# Fitting a minibinder to the aromatic surface of a DUF7734 protein

A tyrosine set among the prolines of a loop marked one end of the binding site on the target, a DUF7734 domain-containing protein from an unclassified Picosynechococcus. From there the site ran across strands bearing two phenylalanines to a second, acidic loop. A 92-residue minibinder covered this surface with two helices and their adjoining loops.

Target sequence: MTHQSTDFSRLAKHLEAYTRKYAHEVLLLHLGHGEIEDQIIIFKGFSSSLMQPTDYNPDNPVLAEMPILRIDRLQSPYNPNQPIFLEQNLSLEQMQQYLSDADIC

Starting binder sequence: SNGPIDIIPVILKNGHEKLSFLLERVRKNGGKISPTTLSHFKSNKKVFEDLMKEYKINKKDKTKKEQKAIEKKAKEIRKIIKKLDKYEKANQ

Predicted structure:
Amino acid sequence: MTHQSTDFSRLAKHLEAYTRKYAHEVLLLHLGHGEIEDQIIIFKGFSSSLMQPTDYNPDNPVLAEMPILRIDRLQSPYNPNQPIFLEQNLSLEQMQQYLSDADIC
Amino acid sequence: SNGPIDIIPVILKNGHEKLSFLLERVRKNGGKISPTTLSHFKSNKKVFEDLMKEYKINKKDKTKKEQKAIEKKAKEIRKIIKKLDKYEKANQ
Repeated sequence: MTHQSTDFSRLAKHLEAYTRKYAHEVLLLHLGHGEIEDQIIIFKGFSSSLMQPTDYNPDNPVLAEMPILRIDRLQSPYNPNQPIFLEQNLSLEQMQQYLSDADIC
Repeated sequence: SNGPIDIIPVILKNGHEKLSFLLERVRKNGGKISPTTLSHFKSNKKVFEDLMKEYKINKKDKTKKEQKAIEKKAKEIRKIIKKLDKYEKANQ
């Protein structure tokens, strides 16, 4: 099991920056630790949990310090009746390579 | 729907809560807006505007009940944004 380092807030900012730069994409993060799961949607620089209450204080990071199990890239505008997945089941490492390739550091 | 999660109600609810918190923070600070609060206001305002553009594109894929709920929440958010806009102008 890969534990994420003290860079959680930096990772969250980079993923948000990615969705600002690639405005036709939405990121869906699948988080898990033991029996606890969460999903984080990242949309045009905005992050929100889909399964747990989000801290209403925007000074606090949204991305929970839980292992990221996989990341999906979805096409925006999002159509819930016919979603378009650009890529599914990306590892964190693969996504970090995309961030690096986009000069998001 | 029976497919992927509709992100619009989720993001609207979250944005409403965050913008409401920012408005209360400004009021508690005597109407003064810190640089951090201003940054959060501008980014959450932009997200709301972009979300509503996306809603308009796919509006007809939603039931009338869903549309009404989304538009009611959007009206609440616009009221908060208007109040924060006034505070921003007063700080300049």

All structures and outcomes below came from computational prediction, and none was measured in an assay. Each candidate carried substitutions in the binder and was compared with the working design, the best sequence up to that point.

## The helices over the central strands

The first candidate changed isoleucine 11 to leucine and glutamate 54 to tyrosine, and it showed poorer predicted binding. Binder Ile11 had rested against target Phe43 and Phe46, while binder Glu54 had touched Phe43 and hydrogen-bonded to target Ser76. The candidate could not be placed reliably, so its new contacts were unknown.

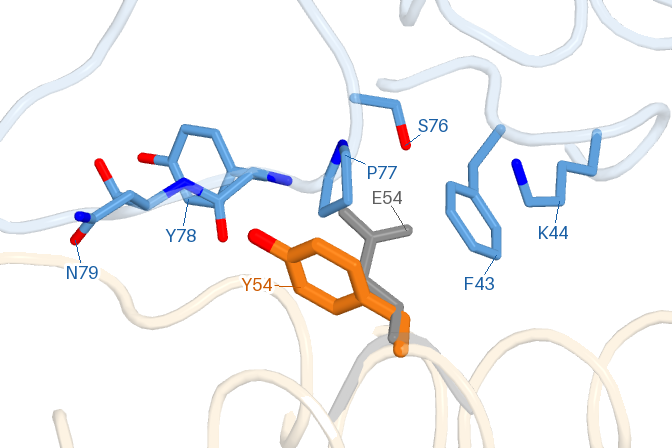
Glutamate 54 to tyrosine, overlaid on the earlier pose near target Phe43 and Ser76, with the old side chain gray, the new one orange and target residues blue. Dashes in these pictures mark polar contacts in a single prediction; the text counts only contacts that most of the models share.

Changing isoleucine 7 to methionine, aspartate 50 to glutamine and leucine 51 to tryptophan gave a weaker predicted binder than the working design. Binder Ile7 had lain against target Ile41, Phe43 and Tyr78. Binder Leu51 had also met Phe43, which Asp50 only grazed. Tryptophan may have been too bulky, but no dependable structure emerged to confirm this.

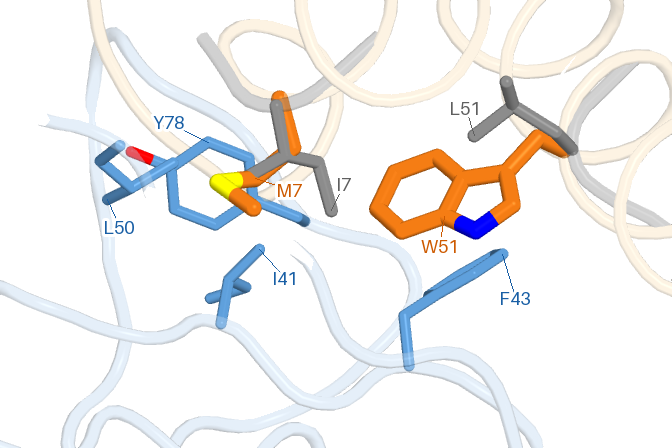
Isoleucine 7 to methionine and leucine 51 to tryptophan, overlaid on the earlier pose near target Ile41, Phe43 and Tyr78.

A candidate combining isoleucine 5 to valine, isoleucine 7 to methionine and histidine 40 to tyrosine was expected to bind less strongly. Binder Ile5 had bonded to target Tyr78 through its backbone, which valine could also do. Suspicion therefore fell on binder position 7 or on His40, a hydrogen-bond partner of target Asp59, although the new arrangement was uncertain.

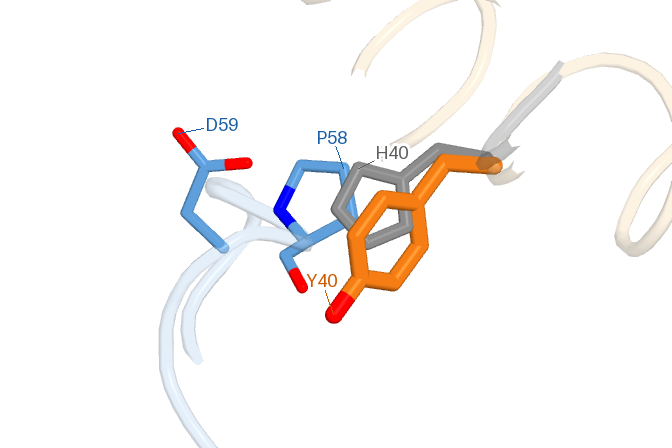
Histidine 40 to tyrosine, overlaid on the earlier pose beside target Pro58 and Asp59.

The pairing of asparagine 44 to serine with leucine 51 to tyrosine showed poorer computed binding. Binder Asn44 had only brushed target Phe46, whereas Leu51 had sat against target Phe43. No trustworthy complex resulted, but this second loss involving an aromatic residue at position 51 suggested limited room there.

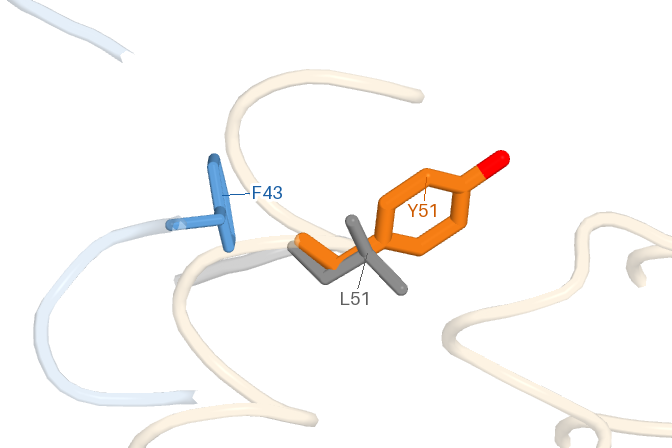
Leucine 51 to tyrosine, overlaid on the earlier pose beside target Phe43.

Asparagine 14 to tyrosine, made alone, produced a weaker predicted binder. The binder's small amide had hydrogen-bonded to target Ser48 and fitted against Thr54. A large ring probably could not reproduce that close polar fit, though the model left its placement unresolved. The starting sequence remained the working design.

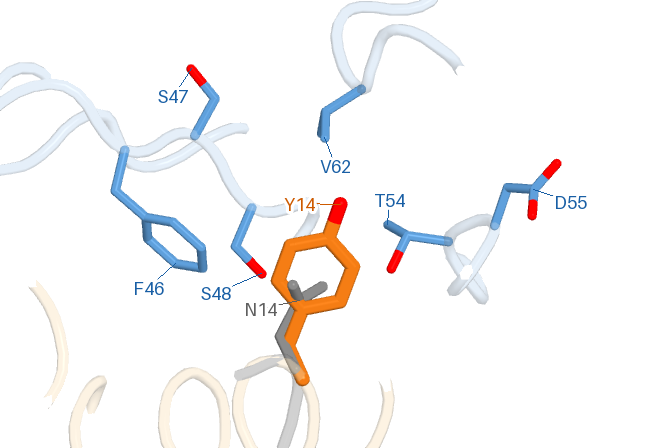
Asparagine 14 to tyrosine among target Phe46, Ser48 and Thr54.

## The two flanking loops and the surface between them

With proline 4 changed to glutamine and asparagine 58 to leucine, the binder was expected to bind far more strongly. Binder Pro4 had contacted target Tyr78 and Pro83, whereas Gln4 lay against target Pro80. Binder Asn58 had scarcely reached target Pro77, but Leu58 settled against both Pro77 and Asn79, plausibly burying more nonpolar surface. Target Phe43 also lost binder Ile7 as a partner and gained Val47 and Asp50. Both substitutions entered the working design.

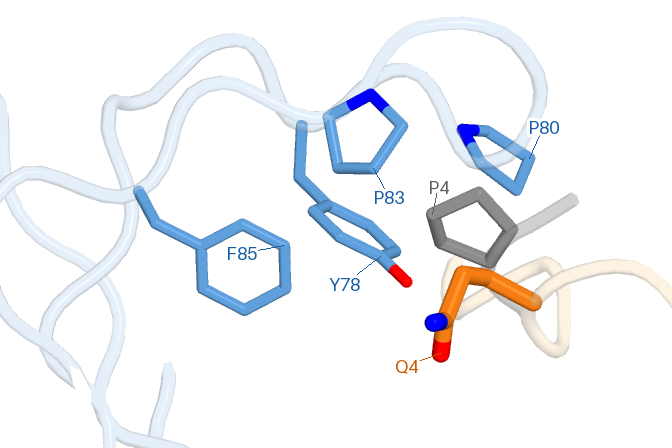
Proline 4 to glutamine near target Tyr78, Pro80 and Pro83.

The candidate with glutamate 17 to aspartate and phenylalanine 21 to tryptophan showed essentially unchanged predicted binding. Binder Trp21 covered target Tyr56, Asn57 and Pro58, just as phenylalanine had. Binder Asp17 made fuller contact with Tyr56, and Lys18 gained a hydrogen bond to the backbone of target Asp55. These additions brought no evident benefit, and neither substitution was kept.

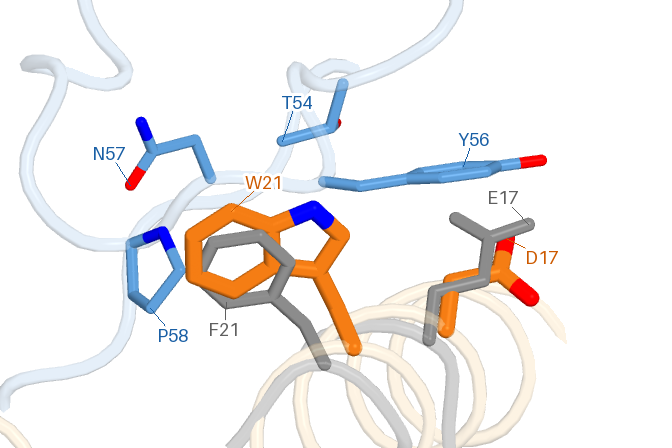
Phenylalanine 21 to tryptophan and glutamate 17 to aspartate beside target Tyr56, Asn57 and Pro58.

Isoleucine 7 to leucine, valine 10 to tyrosine and glycine 15 to glutamine together made a far weaker predicted binder. Binder Ile7 had fitted against target Ile41 and Tyr78, Val10 against target Leu50, and Gly15 only marginally against target Phe46. Altered shape and added bulk may have disrupted this helix face, but no reliable placement was found.

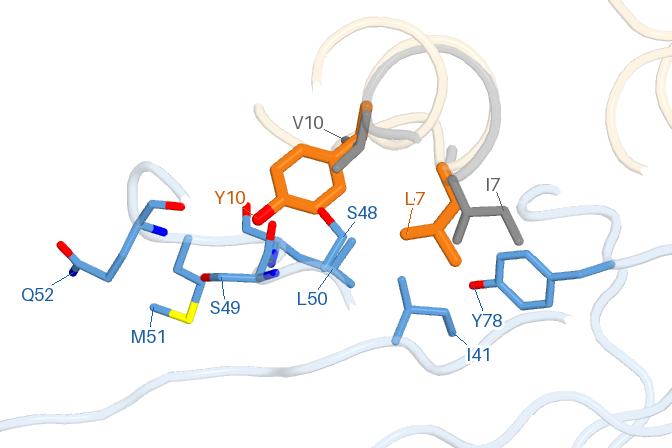
Isoleucine 7 to leucine and valine 10 to tyrosine, overlaid on the earlier pose near target Ile41, Leu50 and Tyr78.

The glutamate 17 to glycine candidate was predicted to bind more strongly. Binder Glu17 had only skimmed target Thr54 and Tyr56, and glycine retained just a slight touch on Tyr56. Elsewhere, binder Lys18 lost its packing with target Pro58, as did binder His40 with target Asp59. The contacts did not explain the gain, but Gly17 was carried forward.

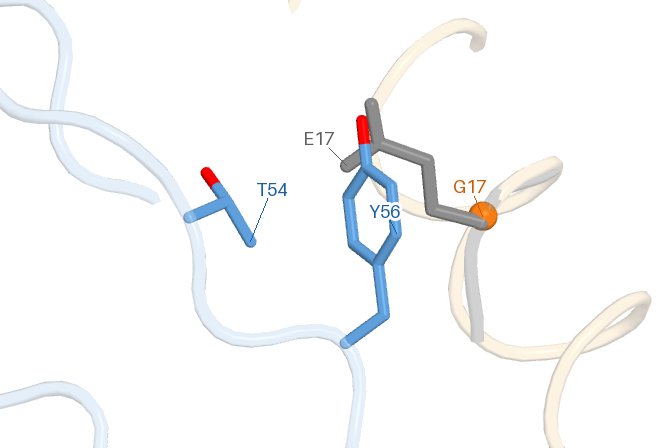
Glutamate 17 to glycine beside target Thr54 and Tyr56.

Returning leucine 58 to asparagine showed far poorer computed binding. The binder's close fit against target Pro77 and Asn79 gave way to glancing contacts along that loop. This single substitution isolated the value of Leu58, probably because a nonpolar side chain suited the proline ring better than an amide did.

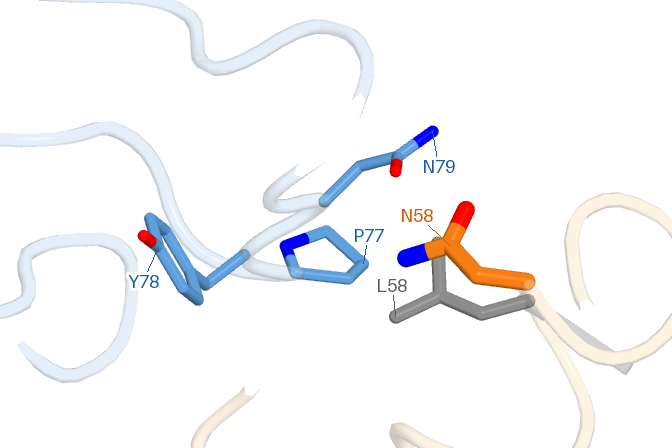
Leucine 58 to asparagine beside target Pro77, Tyr78 and Asn79.

The candidate bearing leucine 22 to isoleucine, leucine 51 to proline and glutamate 54 to isoleucine was a far weaker binder in the model. Binder Leu22 had met target Pro58, while Leu51 and Glu54 had shared target Phe43. No credible complex was obtained. Proline could have distorted the second helix, and an isoleucine side chain could not replace the hydrogen bond to target Ser76.

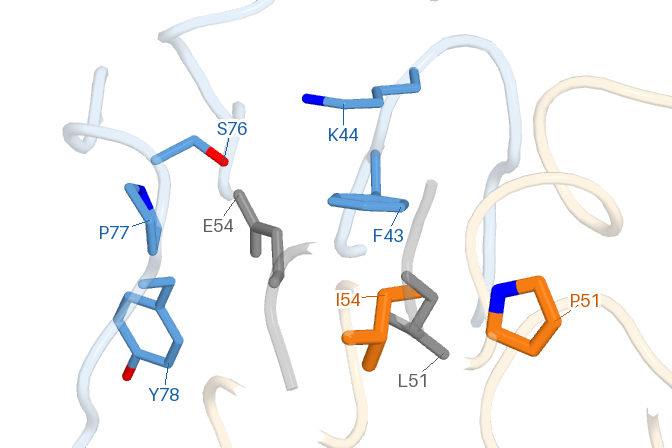
Glutamate 54 to isoleucine and leucine 51 to proline, overlaid on the earlier pose near target Phe43, Ser76 and Pro77.

With glycine 17 changed to aspartate and histidine 40 to tyrosine, the binder was expected to bind far less strongly. Binder Asp17 gained contact with target Tyr56. Binder Tyr40 stayed against target Pro58 but lacked histidine's hydrogen bond to target Asp59, and binder Leu22 lost its hold on Pro58. The larger ring may have disturbed this corner, although neither substitution was tested alone in this background.

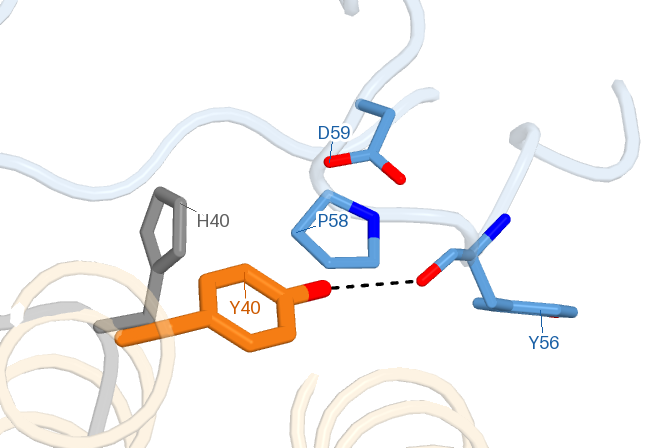
Histidine 40 to tyrosine near target Tyr56, Pro58 and Asp59.

## The binder's amino-terminal loop and first helix

Combining glutamine 4 to methionine, asparagine 14 to aspartate and glycine 15 to leucine showed better predicted binding. Binder Gln4 had by then only grazed the target, whereas Met4 nestled against target Tyr78, Pro83 and Phe85 and formed a backbone hydrogen bond with Pro80. Binder Leu15 covered target Phe46, and Asp14 preserved asparagine's hydrogen bonds to target Ser48 and Thr54. Binder Leu58 also reached target Tyr78, while His40 lost its bond to target Asp59. Added nonpolar burial was a plausible cause, though no single substitution could be credited. All three joined the working design.

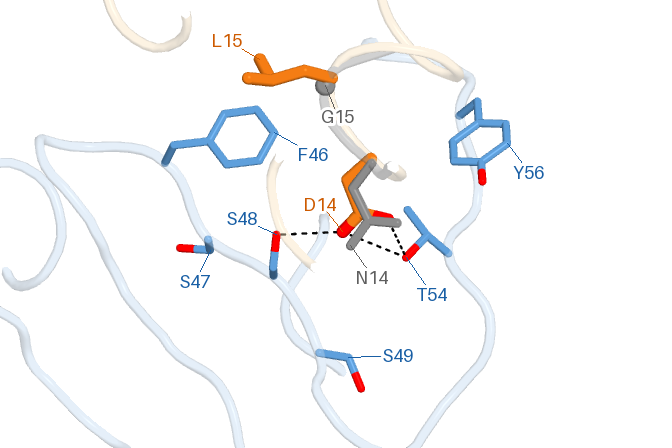
Asparagine 14 to aspartate and glycine 15 to leucine near target Phe46, Ser48 and Thr54.

Isoleucine 7 to histidine with leucine 22 to valine gave a weaker predicted binder than the working design. Binder His7 still met target Ile41 and Tyr78, but Tyr78 lost its hydrogen bonds with binder Ile5 and Glu54 and its contact with Leu58. The binder's shorter Val22 hardly reached target Pro58. Both ends apparently loosened, despite a new salt bridge from binder Glu54 to target Lys44.

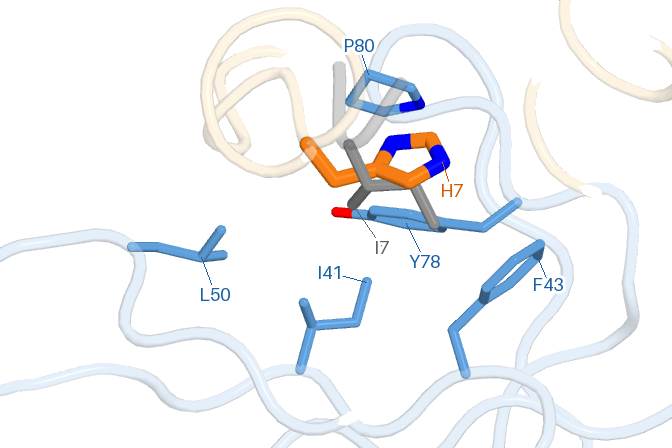
Isoleucine 7 to histidine among target Ile41, Phe43 and Tyr78.

The candidate with phenylalanine 21 to arginine and lysine 62 to tryptophan was expected to bind less strongly. Binder Arg21 kept contact with target Tyr56 and Pro58 but not Asn57. Binder Lys62 had brushed target Pro80, whereas Trp62 found no steady partner, and Leu58 slipped from target Tyr78. New polar bonds elsewhere did not compensate, perhaps because a ring suited position 21 better than a flexible, charged chain.

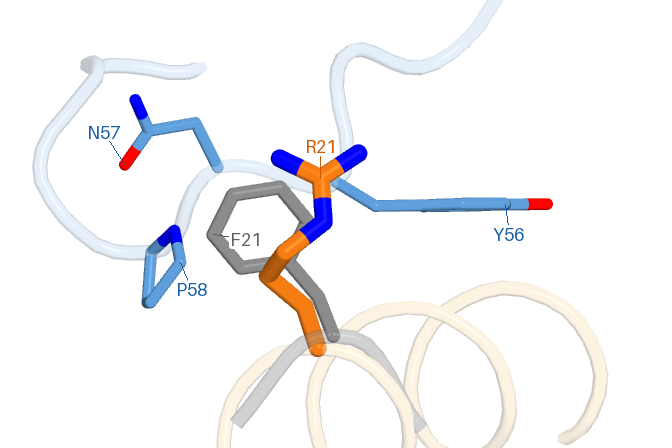
Phenylalanine 21 to arginine beside target Tyr56, Asn57 and Pro58.

Changing aspartate 6 to valine, isoleucine 7 to aspartate and leucine 58 to tyrosine showed far poorer modelled binding. Binder Val6 kept the contact with target Pro80, but Asp7 lost target Ile41 and only skimmed Tyr78. Binder Tyr58 scarcely reached target Pro77, and Met4 left target Pro83 and Phe85. A charge in a nonpolar patch and an oversized residue at position 58 could each have contributed.

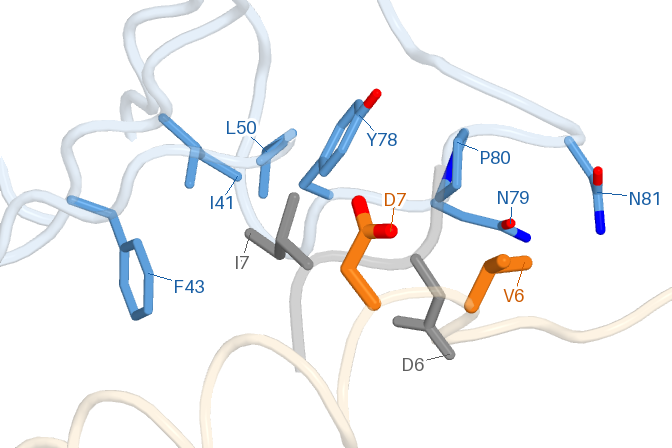
Aspartate 6 to valine and isoleucine 7 to aspartate near target Ile41, Tyr78 and Pro80.

## The whole interface

The best design carried Met4, Asp14, Leu15, Gly17 and Leu58, and was predicted to bind far more strongly than the start, with a confidently modelled interface.

Final binder sequence: SNGMIDIIPVILKDLHGKLSFLLERVRKNGGKISPTTLSHFKSNKKVFEDLMKEYKILKKDKTKKEQKAIEKKAKEIRKIIKKLDKYEKANQ

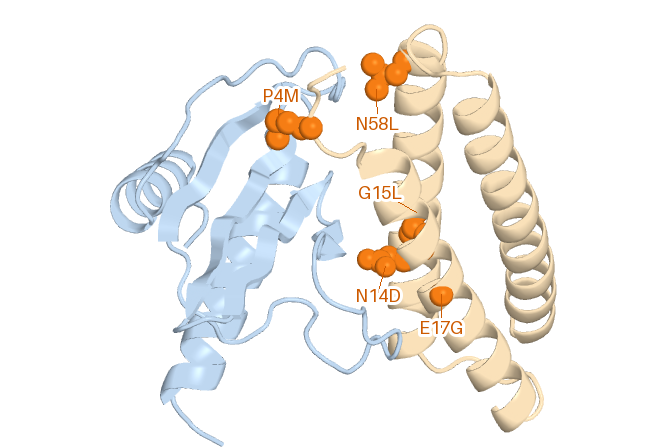
The final complex, with the target pale blue, the binder pale orange and side chains that differ from the start as orange spheres.

The predictions favored medium-sized nonpolar side chains around the target's Tyr78 loop. The clearest case was leucine at binder position 58, with methionine at 4 and isoleucine at 7 supported by combined substitutions. Over target Phe43 and Phe46, the favored binder presented Ile11, Leu15, Val47 and Leu51, bordered by a small hydrogen-bonding residue at 14 and glutamate at 54. At the target's Tyr56 loop, it offered an aromatic ring at 21, leucine at 22, histidine at 40 and glycine at 17, with Arg25 pairing with target Asp59.

The predictions disfavored tyrosine at binder position 14 and asparagine at 58. Less directly, since these changes came with others, they argued against replacing Ile7 or Glu54, placing tyrosine at 40, or putting an aromatic residue or proline at 51.